The target is acylphosphatase from Methanofollis.

Target sequence: MKTIRVRVTGKVQHVGFRACTRKIATTLGIGGAVRNLQNGTVEIDATGDDAVLEKFLGMIYTCPRVVIRDLEIEDLPLSRYAEFSICRETGQ

Starting nanobody binder, numbered sequentially along the chain: QVQLVETGGGLVQPGGSLRLSCTASGFLFGFRRMNWVRQAPGKGLEWLSSINHNGGIITYADSVKGRFTISRDNAKNTLYLQMNSLQPDDTAVYFCARIYLVGDRLILDYWGQGTQVTVSS

Modelled complex:
């Protein structure tokens, strides 16, 4: 069980990627959050076992209209989440 | 539990070639940016090359550009460095590494034991 932060670069904003990511995470039982960043990237925090996180990362490539060019992954201190949510700026 | 094991070093004459391999286990290798670094006798670490998770973004230090080629095989959890036109100044211990950048600083979070490359006339 570990927590990772993933920065996703590509055609990833305004294409339904955050909603697709949440659906995949919820199906897999992954807790965390996804948000758009001002630089056009998407940031995902996810907590799970290695095998589940690997499946999750593979499945986000299947999101329609999304083009993933790059992933950067940081290991974070373990954090537990009750669910996977979309974080929206300004109280969305 | 993260392990990185480098192989393929050895003694080679100037102008020669070597191919280094690095086998990874204990982490999501196919989703991680990977790097080669080296340490020459009596010197600090020198970053050489980086490759992103799928090989779509590759960078090289000026000192090795055109001579070294980084590649990866995610099905085998293996990172490679093809080294051509080797010179005595390339003599070093070579490490594969997961590197985390904080600002402009390279921080090794995991690295192997290294493999010795010796280029002697």

All structures and outcomes here are computed predictions, with nothing measured in an experiment.

Answer with up, down, or flat: how does the binder mutant R32S with I57V affect predicted binding?

Result: Flat. In CDR1, R32 hydrogen-bonds to the backbone of target I73 and forms a salt bridge with target D75, whereas serine only grazes I73. In CDR2, valine loses the contact I57 has with target D70. New contacts may compensate: binder L28, R33 and Y110 reach target I73, D70 and D75, respectively. The starting design remains the template, the best design so far, on which each mutant is built.

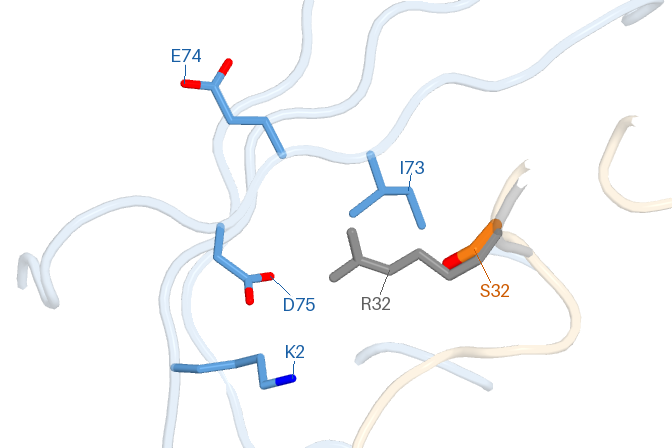
R32S near target K2, I73, E74 and D75, with the old side chain gray, the new one orange and target residues blue. Each close-up shows one of several predicted models, with close polar atoms joined by dashes; the text follows the consensus of the predictions, so the two can differ.

Consider I99V with L108M. Is the pair predicted to raise, lower, or preserve binding to the target?

Result: Raises it. Neither CDR3 position keeps a steady contact with the target, before or after. Elsewhere, binder R33 gains a salt bridge to target D70, while binder R32 loses its bridge to target D75. This trade does not clearly explain the gain, and neither swap can be credited alone. Both enter the template.

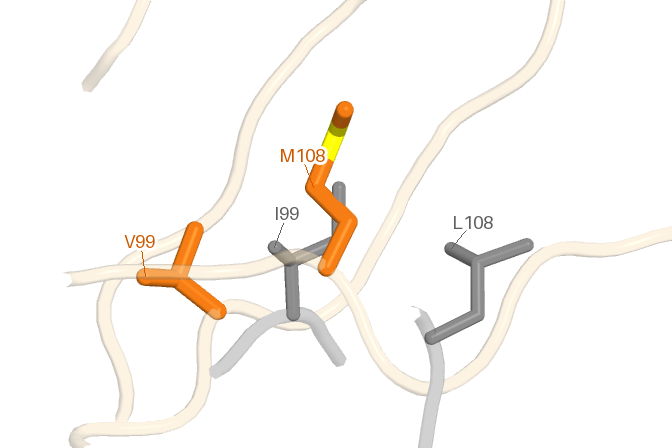
I99V and L108M, with no target residue near enough to be shown.

If L106S were the only difference from the template, would modelled binding remain the same?

Result: No, it would decrease. L106 in CDR3 rests against target E72, and the small, polar serine loses that contact. Binder F31 gains contact with target I73 and binder Y100 a hydrogen bond to target E74, but these apparently cannot replace the leucine's packing. L106 stays.

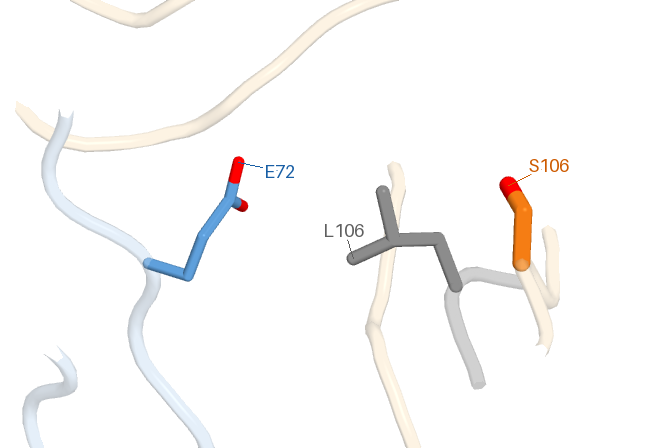
L106S beside target E72.

Is Y100W expected to increase the affinity of the binder for the target?

Result: No; a large decrease is expected. Y100 in CDR3 lies against target E74 and D75 and hydrogen-bonds to the D75 backbone. With tryptophan, the binder cannot be placed reliably on the target. The larger double ring may fit poorly beside this strand. The template is unchanged.

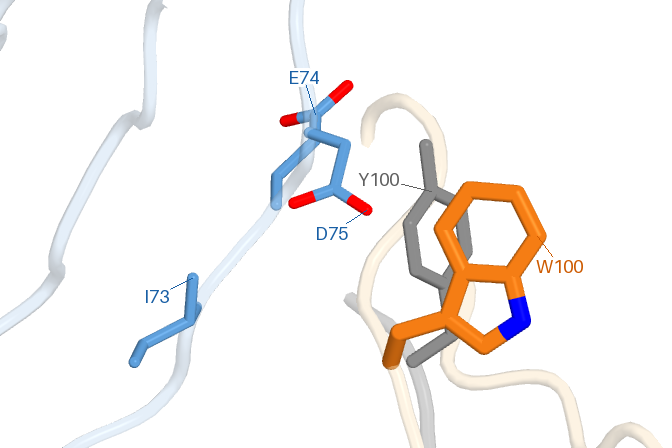
Y100W with target I73, E74 and D75.

Up, down, or flat: what does Y100P do to predicted binding?

Result: Down, sharply. The tyrosine's contacts with target E74 and D75 give way to a complex with no dependable arrangement. Proline restricts the backbone and lacks an amide hydrogen, so it may distort CDR3 where the loop meets the target strand. The swap is dropped.

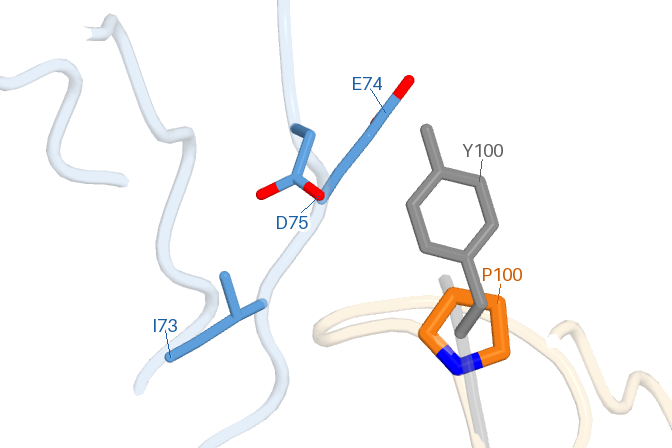
Y100P overlaid on the template's pose, with target I73, E74 and D75.

Consider Y100I. Does it raise, lower, or preserve computed binding?

Result: Raises it, by a lot. Isoleucine gives up the tyrosine's contacts with target E74 and D75 and only brushes target I73. Binder R32 regains its salt bridge to D75, although binder D109 also comes near that like charge. A compact side chain branched at its beta carbon may suit an extended backbone and leave room for R32, avoiding both aromatic bulk and proline's constraint. Y100I joins the template.

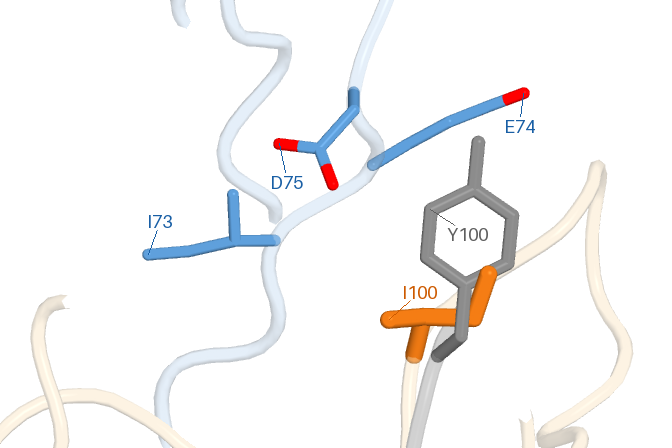
Y100I with target I73, E74 and D75.

If the template changed only by L101G, would predicted binding stay the same?

Result: No, it would fall steeply. L101 in CDR3 nestles against target R7 and E72, and its backbone hydrogen-bonds to that of target I73. Glycine keeps the bond but loses the packing, and binder V102 takes up contact with R7 and E72. Binder R33 also loses its bridge to E72, and binder R32 nears the like-charged target K2, though binder D109 moves clear of target D75. The leucine probably both fills space and steadies the loop, and it is retained.

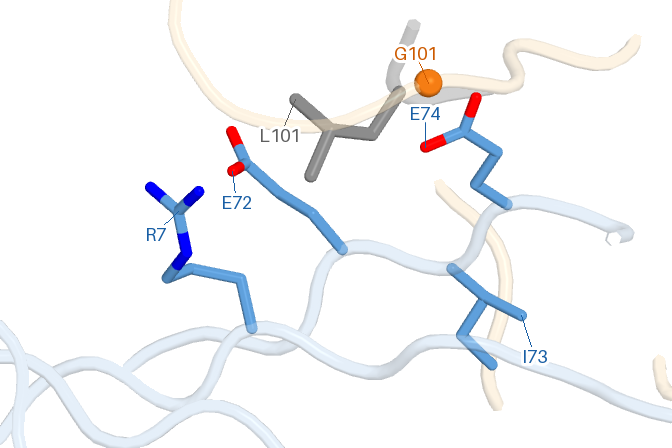
L101G among target R7, E72, I73 and E74.

Is R33N together with H53W expected to increase affinity?

Result: No; a large decrease is expected. In the template, R33 in CDR1 bridges to target D70 and E72, while H53 in CDR2 hydrogen-bonds to target Y61 and touches D70 and L71. The mutant has no trustworthy bound structure. Lost charge pairing, added bulk or both could be responsible, and neither swap is kept.

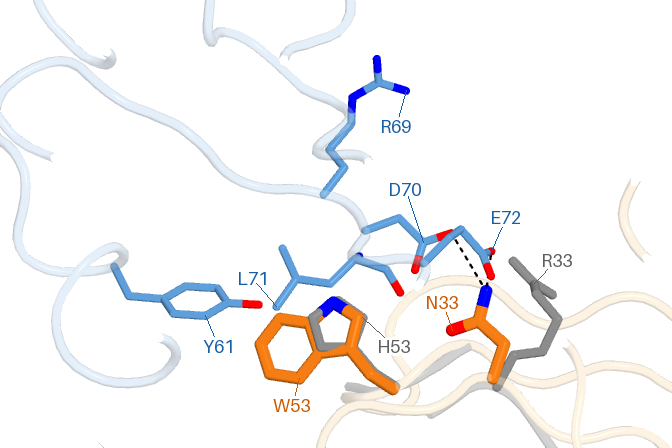
R33N and H53W with target Y61, R69, D70, L71 and E72.

Answer with up, down, or flat: how does R32I with R98I affect modelled binding?

Result: Down, by a wide margin. Binder R32 and R98, from CDR1 and CDR3, both form salt bridges with target D75, and R32 also bonds to the backbone of target I73. Isoleucine side chains can do neither, which may be why the mutant's placement is uncertain. The template keeps both arginines.

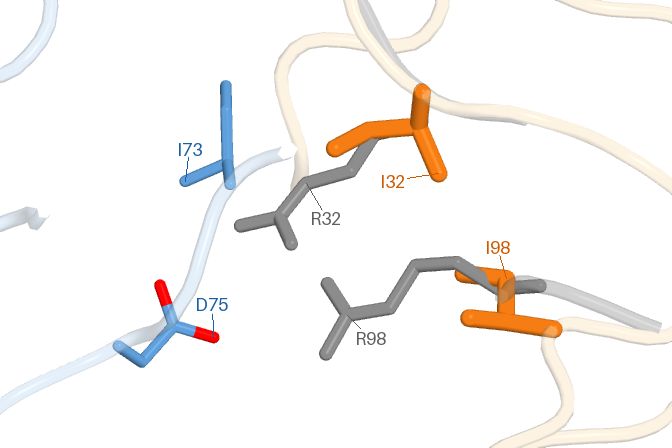
R32I and R98I overlaid on the template's pose, with target I73 and D75.

Consider R32L with R98W. Is this mutant predicted to raise, lower, or preserve binding?

Result: Lowers it, greatly. The same two positive charges facing target D75 are removed, and no convincing complex emerges. Hydrophobic side chains of different shapes seem to be poor partners for this carboxylate, though the paired swaps do not separate each arginine's share. The template stands.

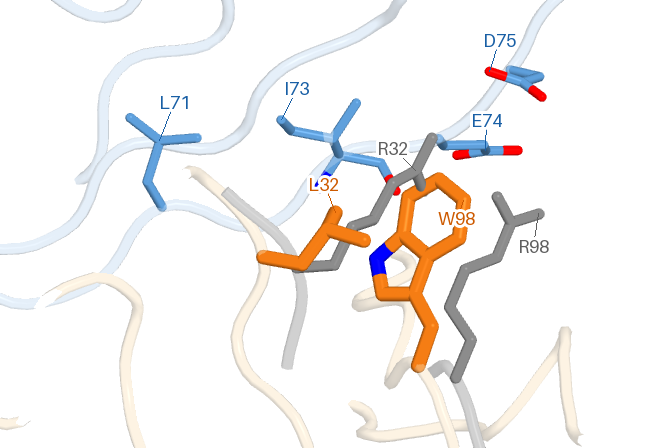
R32L and R98W with target L71, I73, E74 and D75.

If F31W and V102I were the only differences from the template, would computed binding remain the same?

Result: No, it would decrease. F31 in CDR1 sits on the hydrophobic target residues L57 and L71, where helix meets strand. Tryptophan keeps both contacts and adds target G58 and Y61, while position 102 in CDR3 only skims target E74 with either residue. The contacts do not explain the loss, but they show that touching more of the target need not help. Neither swap is adopted.

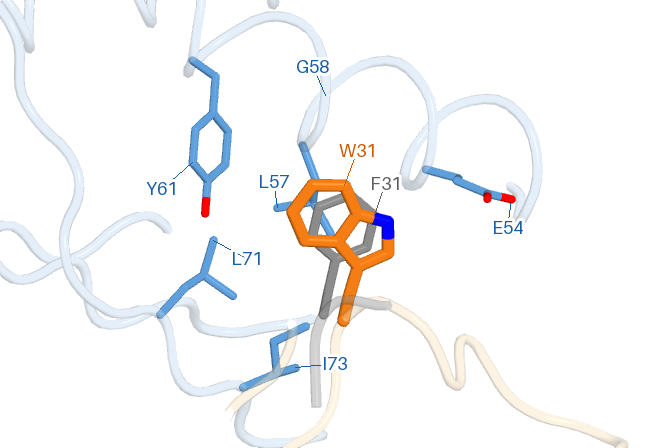
F31W with target E54, L57, G58, Y61 and L71.

Is N52W expected to increase the binder's affinity?

Result: No; a large decrease is expected. N52 in CDR2 hydrogen-bonds to target D70 and to the backbone of target R69. The tryptophan mutant cannot be positioned with confidence, plausibly because a bulky ring cannot reproduce the close polar fit of a small amide. N52 remains.

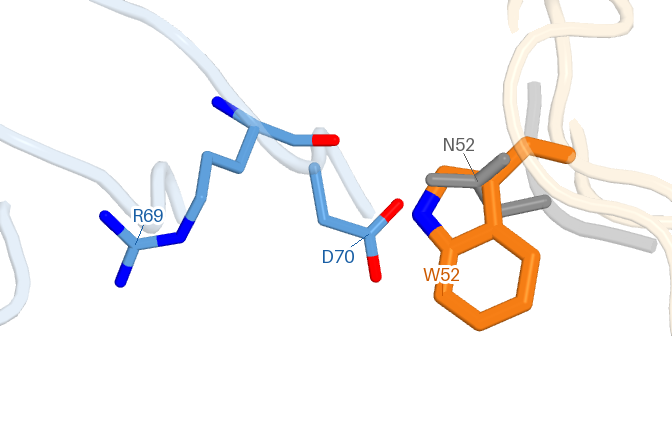
N52W beside target R69 and D70.

Up, down, or flat: where does predicted binding go with L28V and R98G?

Result: Down, a long way. L28 in CDR1 leans on E54 of the target helix, and binder R98 pairs with target D75. The mutant's bound arrangement is too uncertain to read. Every mutant lacking R98 fares badly, which suggests that its charge matters, but each carries a second swap, and here the shorter valine could also cost packing. The template is unchanged.

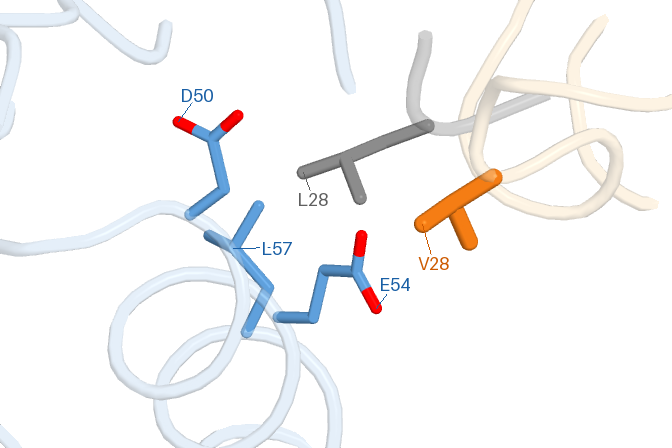
L28V near target D50, E54 and L57.

Consider V102R. Does it raise, lower, or preserve modelled binding?

Result: Preserves it. Valine and arginine alike make only glancing contact with target E74, so the added positive charge yields no salt bridge. Binder D109 is no longer close to target D75, with no evident net benefit. This CDR3 position appears peripheral, and the template keeps V102.

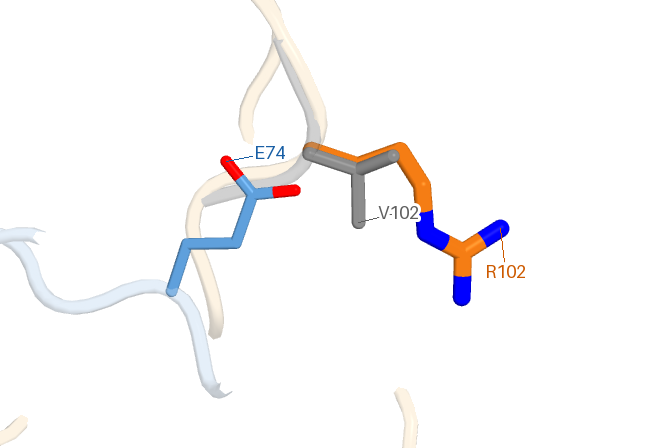
V102R beside target E74.

With H53Y as the only change to the template, would predicted binding remain the same?

Result: No, it would decrease. Like histidine, tyrosine hydrogen-bonds to target Y61 and lies against target D70 and L71, and it adds packing against Y61. The contacts give no clear reason for the drop, though the smaller ring may simply fit better. H53 stays.

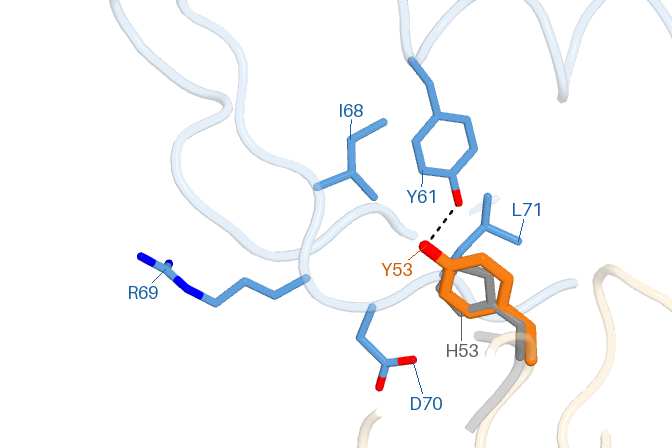
H53Y with target Y61, D70 and L71.

Is I100T expected to increase affinity for the target?

Result: Yes, an increase is expected. Where isoleucine makes only slight contact with target I73, threonine forms a hydrogen bond to that residue's backbone. It likely preserves the advantage of a compact, beta-branched shape while adding a hydroxyl suited to the strand's polar backbone. I100T is carried forward.

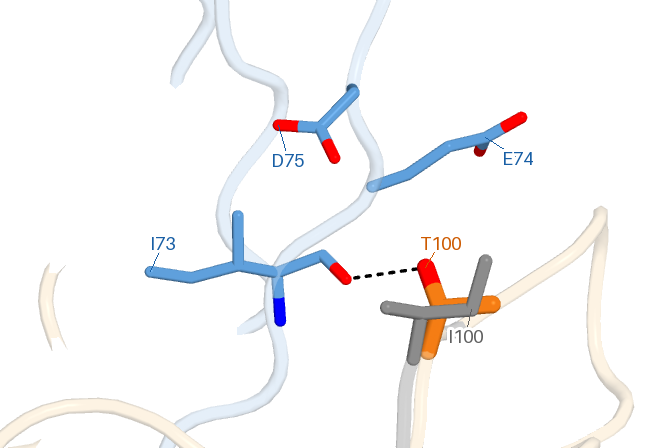
I100T with target I73, E74 and D75.

The best design overall differs from the start by I99V, Y100T and L108M. It is predicted to bind far better than the starting nanobody, and its interface is modelled with confidence.

Final sequence: QVQLVETGGGLVQPGGSLRLSCTASGFLFGFRRMNWVRQAPGKGLEWLSSINHNGGIITYADSVKGRFTISRDNAKNTLYLQMNSLQPDDTAVYFCARVTLVGDRLIMDYWGQGTQVTVSS

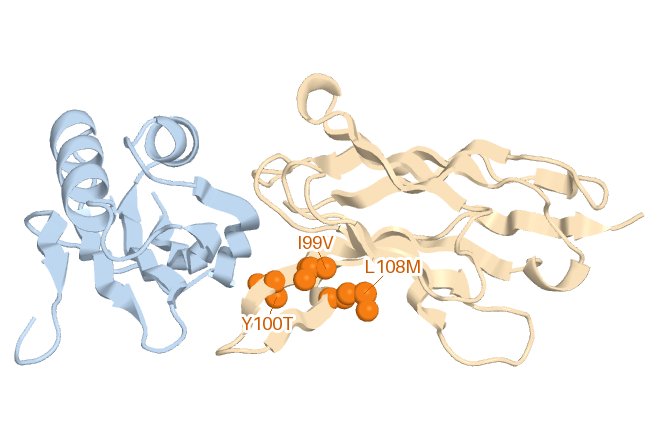
The whole final complex, with the target pale blue, the binder pale orange and side chains that differ from the start as orange spheres.

The predictions favor a binder that follows the target's acidic strand from R69 to D75, matching its charges and bonding to its backbone. Positive side chains suit binder position 33, facing target D70 and E72, and positions 32 and 98, facing target D75, although these arginines are only ever changed alongside another residue. Binder D104 supplies the opposite charge to target R7. At binder position 100, a compact beta-branched residue is favored, with threonine the best of those tried. In CDR2, asparagine at 52 and histidine at 53 provide hydrogen bonds without much bulk.

Hydrophobic packing supports these polar contacts. The leucines at binder positions 101 and 106 cover target E72, with L101 also reaching target R7. Binder L28 and F31 meet the target helix, and F31 extends to target L71. Binder V99 and M108 help as a pair despite having no steady contact with the target.

The predictions disfavor aromatic rings or proline at binder position 100, tryptophan at 52, tyrosine at 53, trimming L101 to glycine or L106 to serine, and removing both arginines that face target D75. Extra contacts or an extra positive charge do not by themselves improve predicted binding: each side chain seems to need the right size and placement for its partner.